# Side-chain swaps in a nanobody against an acyl-CoA thioesterase

The site on this alphaproteobacterial acyl-CoA thioesterase consists largely of β-strands and mixes charged with nonpolar side chains. A binder must cover the nonpolar ones without burying charges that lack a partner. All structures and binding outcomes here were computed rather than measured.

Target: MNAPLISQRPRAGCFSTPIFPAQANHYGTLFAGEALSLMSRAAVLAAAEHAAGDVVMAACSGITFKAPVRVGDVLHLSARVVRSGRASLTVHVEGCAGALGRQETSPVLDGLFQMVAVDADGRPRPISLKGSSHREVA

Starting nanobody: QVQLVESGGGLVRTGGSLRLSCAASGSTFRPLSMKWYRQAPGLQREWIATIYTSGSVDYASSVEGRFTGSRENEETVYLYLNNLEPEDTAVYYCEVGFFMSAYYYWGQGTQVTVSS

Residues are numbered sequentially along each chain, not by an antibody scheme. Every swap was in the binder and was judged against the reference, the best design up to that point. Initially, binder CDR3 and W106 paired backbones with target S7, R9 and R11, while CDR1 and CDR2 lay near target R80 to V82.

## Trial 1: F98N/A102V/Y104S

For binding to the target, F98N/A102V/Y104S was predicted to be very harmful. In CDR3, F98 had grazed target R11 and A102 had paired with its backbone, while Y104 had packed against target R9, R11 and E49. The variant had no reliable pose, so no single swap could be blamed.

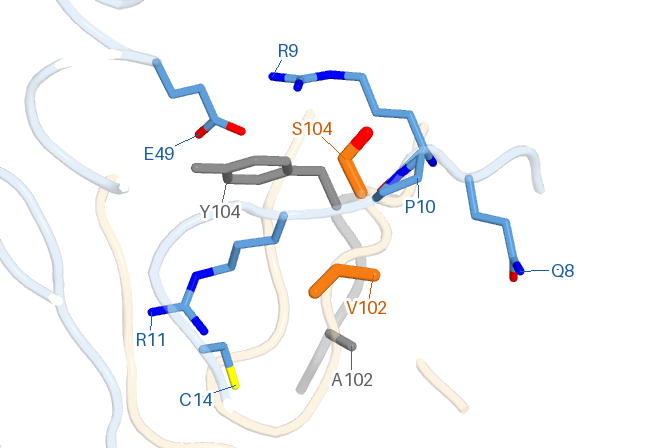
Y104S and A102V on the reference pose near target R9, R11 and E49, with old side chains gray, new ones orange and target residues blue. The close-ups each come from a single predicted structure, whose polar contacts are dashed; the discussion ignores those that don't recur across predictions.

## Trial 2: R30I/S33L/Y104L

R30I/S33L/Y104L brought a large predicted loss in complex formation. Isoleucine could not keep the salt bridge from CDR1 R30 to target E94, nor leucine the hydrogen bond from Y104 to target E49. S33 had only brushed target V81. No convincing complex emerged.

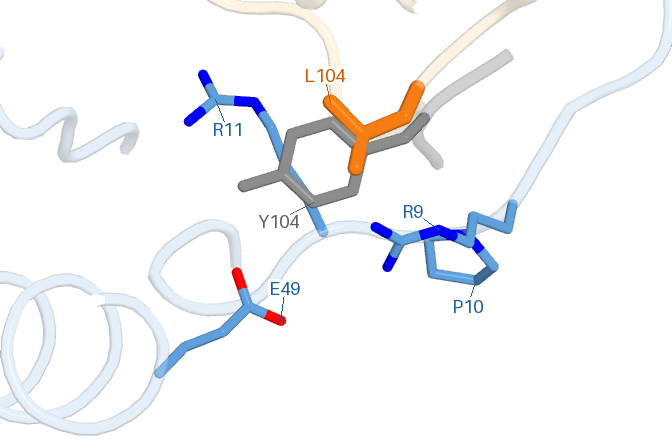
Y104L beside target R9, R11 and E49.

## Trial 3: Y52D/F99H/S101D

Y52D/F99H/S101D was predicted to leave binding about as it was. CDR2 position 52 gave up its packing on target V81 and V82, and the R30 salt bridge disappeared. In CDR3, H99 hydrogen-bonded to target E94, where phenylalanine had packed, and D101 kept a backbone bond to target R11. Gains and losses may have cancelled, and the reference stood.

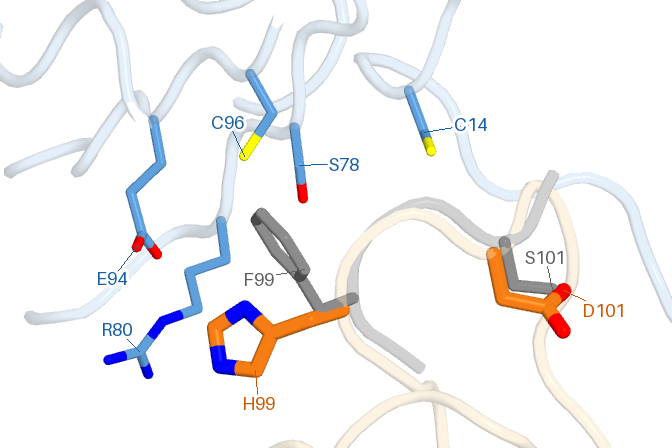
F99H and S101D near target S78, R80 and E94.

## Trial 4: S101E

With S101E, computed binding rose above the reference. The backbone hydrogen bond to target R11 persisted, and neighboring binder M100 gained contact with target G95. Added negative charge may have suited the arginine-rich site, although no new salt bridge appeared. The swap was carried forward.

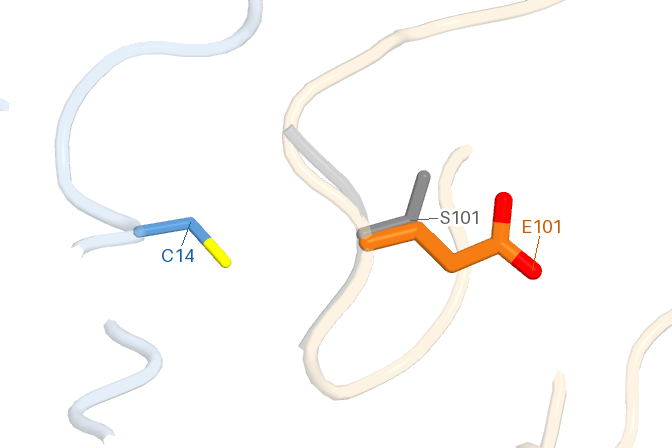
S101E near target C14.

## Trial 5: Y52V/E95S/Y103V

Once Y52V/E95S/Y103V was made, the modelled interaction was severely undermined. The swaps removed an aromatic ring from target V81 and V82, another from target Q8 to P10, and the carboxylate that paired with target R9. Any of these might explain why no dependable pose was found.

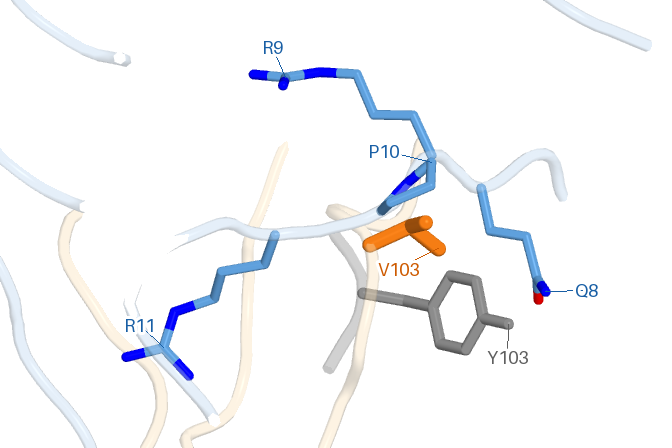
Y103V on the reference pose beside target Q8 to R11.

## Trial 6: Y52F/D58W/Y104D

The Y52F/D58W/Y104D variant was predicted to bind more tightly and became the reference. The pose shifted. In CDR2, D58 had scarcely reached target S84, whereas W58 packed on target V82, R83, T90 and L112, and F52 stayed on V82. D104 traded contact with target E49 for salt bridges to target R11 and R80. Both the added nonpolar burial and the charge pairing were plausible contributors, but this trial could not separate them.

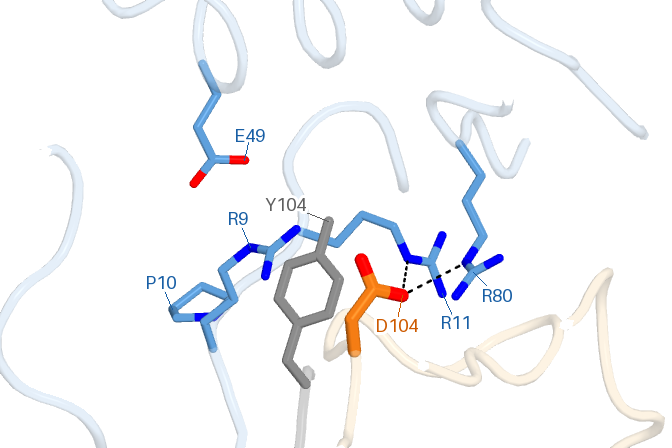
Y104D among target R9, R11, E49 and R80.

## Trial 7: E95F

E95F was predicted to do serious harm to binding. This CDR3 glutamate had formed salt bridges with target R9 and R80, and without it the binder found no credible pose. A bulky, uncharged ring was presumably a poor partner for two arginines.

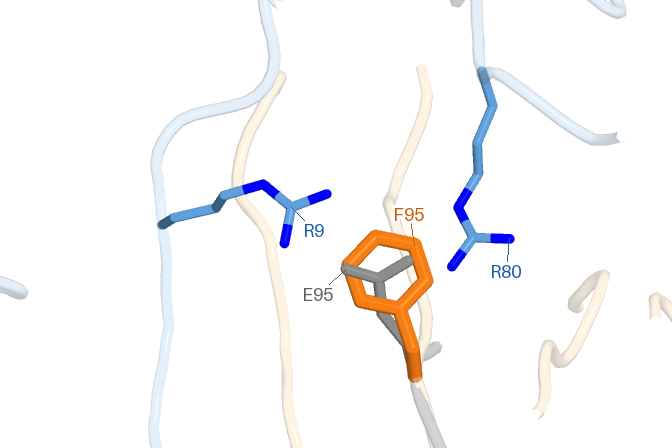
E95F on the reference pose near target R9 and R80.

## Trial 8: R30H/S33W/Y105Q

For complex formation, R30H/S33W/Y105Q meant a large computed loss. R30 had paired with target E94, S33 had hydrogen-bonded to target R80, and CDR3 Y105 had covered target I6 and Q8. With no trustworthy pose, crowding by tryptophan could not be distinguished from the loss of these contacts.

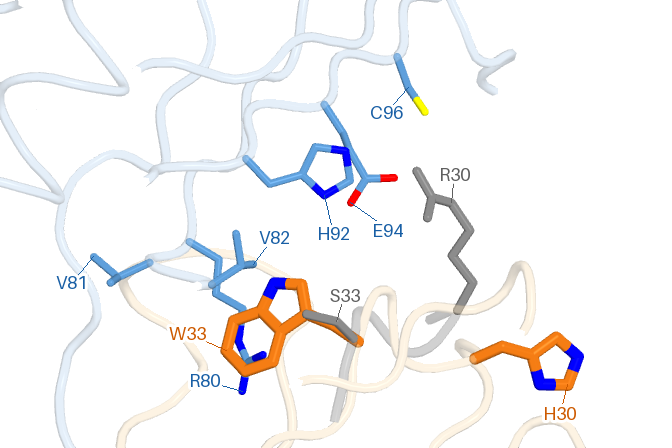
S33W and R30H on the reference pose near target R80, H92 and E94.

## Trial 9: T50G

T50G greatly weakened predicted binding. The CDR2 threonine had both packed on target V82 and hydrogen-bonded to its backbone, and glycine did neither. The pose moved, with binder S33 switching from target R80 to E94, which suggested that threonine had helped set the alignment.

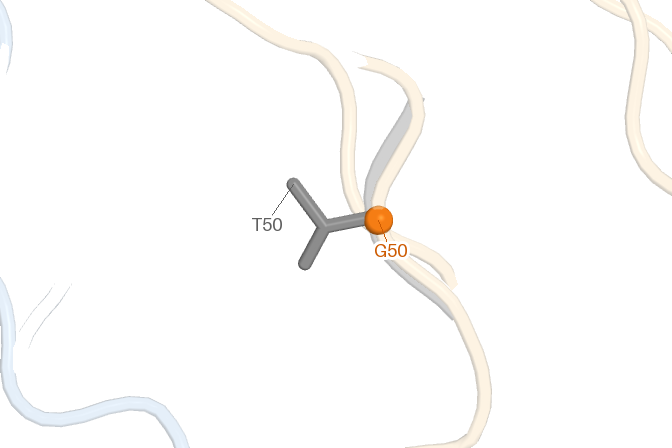
T50G, with the previous binder laid onto the new pose and no target residue close enough to draw.

## Trial 10: D104W

With D104W, computed binding fell far below the reference. Tryptophan kept the backbone pairing with target R9 and packed on target R9, R11 and R80, but the salt bridges were gone and binder L32 lost contact with R80. The indole may have been too bulky for this arginine cluster.

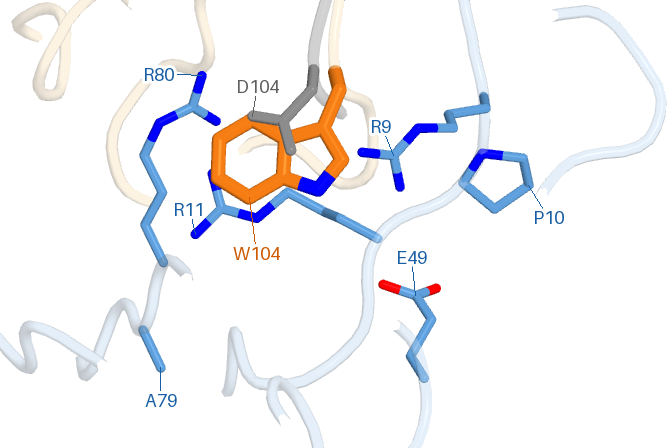
D104W among target R9, R11 and R80.

## Trial 11: M34Y/V96D/D104Q

After M34Y/V96D/D104Q, the modelled interaction was badly undermined, and no pose was well defined. Glutamine removed the charge at position 104. M34 in CDR1 and V96 in CDR3 had made only marginal contact with target R80, so replacing them may instead have disturbed the nanobody's own packing.

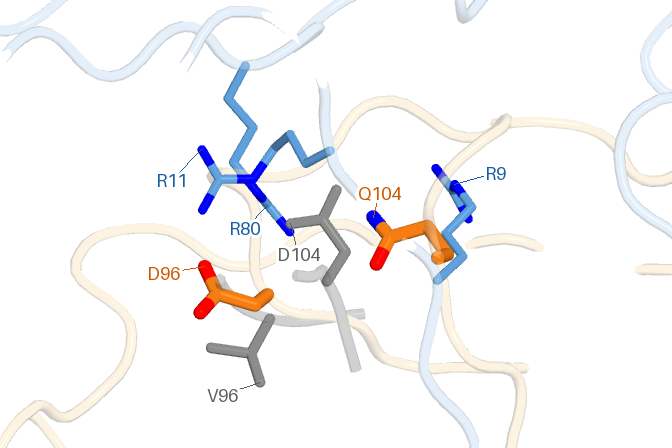
D104Q and V96D on the reference pose near target R9, R11 and R80.

## Trial 12: G97D

The G97D variant was predicted to bind far more loosely. This CDR3 glycine lay just within reach of target R11 and R80, yet an acid there gave no reliable complex. Space or backbone flexibility probably mattered more than charge.

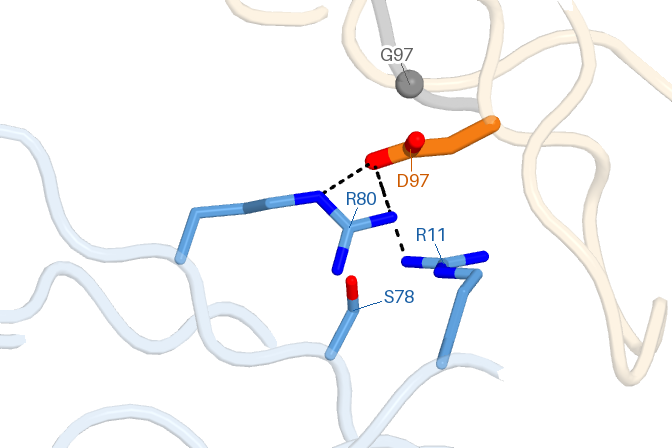
G97D near target R11, S78 and R80.

## Trial 13: K35R/F52D/G97K

K35R/F52D/G97K was expected to be very harmful to binding. CDR1 K35 had hydrogen-bonded to the backbone of target V81, and F52 had packed on target V82. The swaps enlarged the first, charged the second and replaced G97 with a cation near target arginines. No pose was secure enough to tell these effects apart.

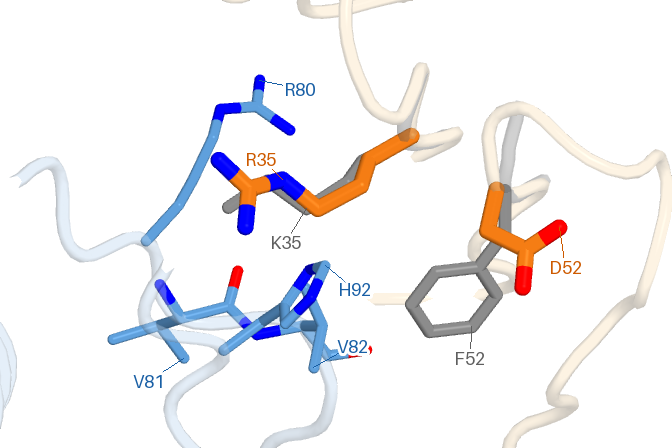
K35R and F52D on the reference pose near target R80 to V82.

## Trial 14: L32F

The predicted consequence of L32F was a large loss of binding. CDR1 leucine had packed on target R80, and phenylalanine reached target S78 and E94 as well. The contacts did not explain the loss.

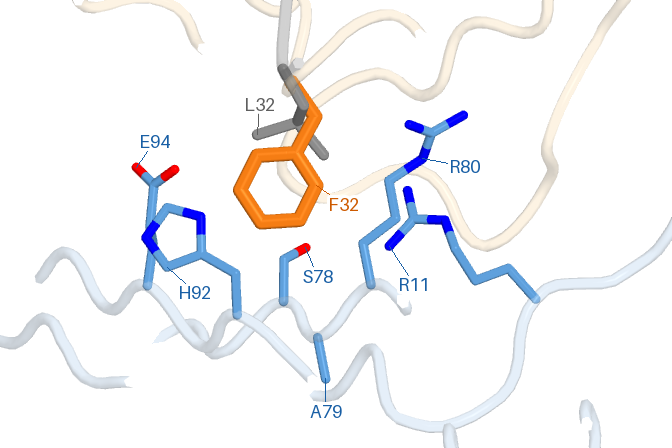
L32F near target S78, R80 and E94.

## Trial 15: D104Y

D104Y left predicted binding essentially unchanged and was not adopted. Tyrosine gave up the salt bridges but packed on target R9, R11 and R80 and hydrogen-bonded to the backbone of target A79. Negative charge was therefore dispensable here, and the gain in trial 6 more likely came from Y52F/D58W.

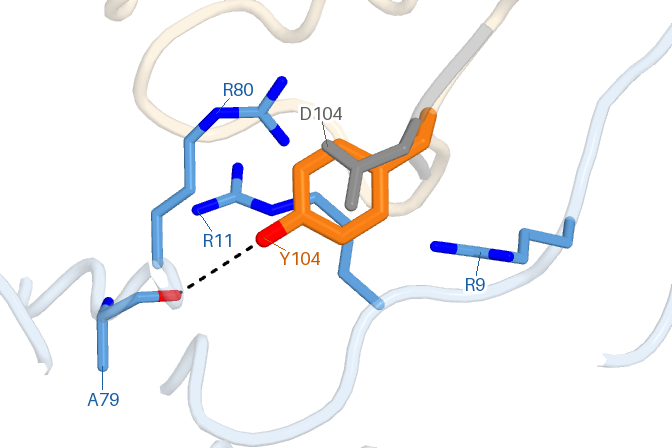
D104Y among target R9, R11, A79 and R80.

## Trial 16: Y103F

With Y103F, computed binding stayed level with the reference, which was retained. Both rings packed on target Q8, R9 and P10, so the hydroxyl appeared to add little.

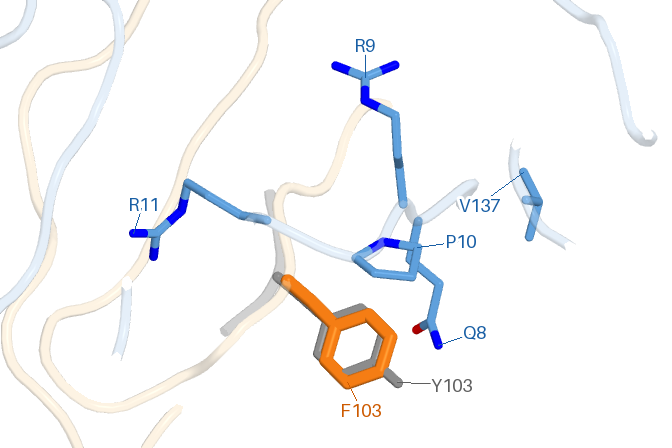
Y103F beside target Q8, R9 and P10.

## Trial 17: G97I

Once G97I was made, the modelled interaction was severely weakened. Like aspartate, isoleucine near target R11 and R80 yielded no dependable pose. That chemically opposite residues fared alike pointed to a need for glycine's small size or flexibility.

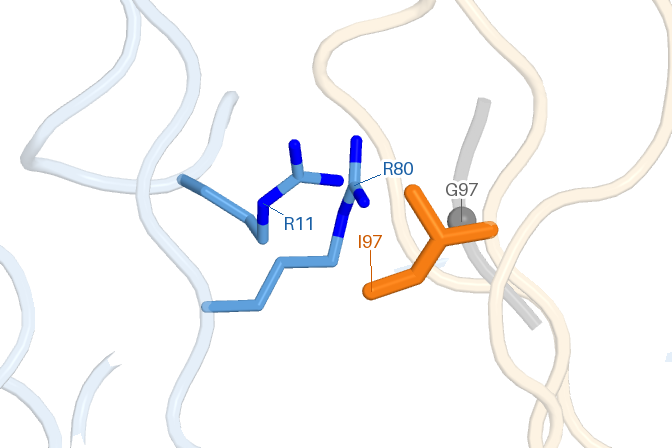
G97I near target R11 and R80.

## Trial 18: S33D

The S33D variant was predicted to bind on a par with the reference and was not kept. Aspartate retained the backbone bond to target R80, while the side-chain hydrogen bond moved to target H92. Repulsion from nearby target E94 may have offset any benefit.

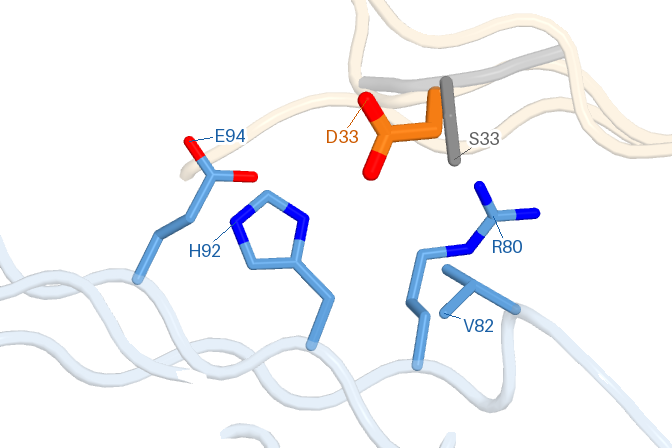
S33D near target R80, H92 and E94.

## The best design and what the site favors

The best design came from trial 6, carried Y52F/D58W/S101E/Y104D, and was predicted to bind far better than the starting nanobody.

Final nanobody: QVQLVESGGGLVRTGGSLRLSCAASGSTFRPLSMKWYRQAPGLQREWIATIFTSGSVWYASSVEGRFTGSRENEETVYLYLNNLEPEDTAVYYCEVGFFMEAYDYWGQGTQVTVSS

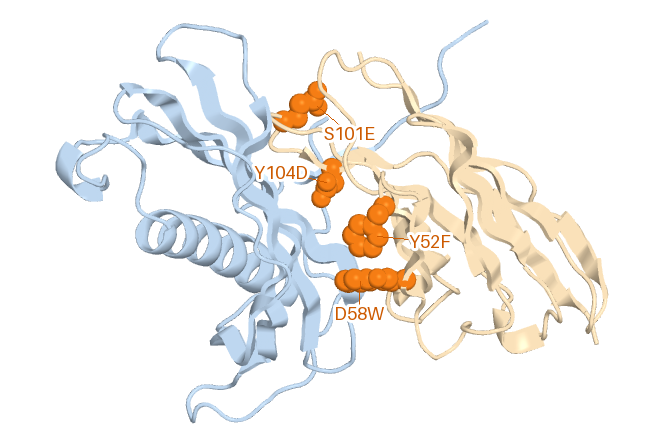
The final complex, with the target pale blue, the binder pale orange and side chains that differ from the start as orange spheres.

The predictions favored a binder whose residues 102, 104 and 106 paired backbones with target R11, R9 and S7. Alongside that strand, tyrosine and phenylalanine served equally at binder position 103, as did aspartate and tyrosine at 104. Target R9 and R80 were well matched by binder E95, and glutamate was preferred to serine at 101. Around target V82, the favored arrangement was binder T50 with aromatic F52 and W58, although the last two were introduced only together.

The predictions argued against phenylalanine at binder position 95, removal of the T50 side chain, and added bulk near target R80, whether as F32, W104 or a replacement for G97. An acid near the target's arginines did not guarantee a predicted gain, and neither did a larger area of contact.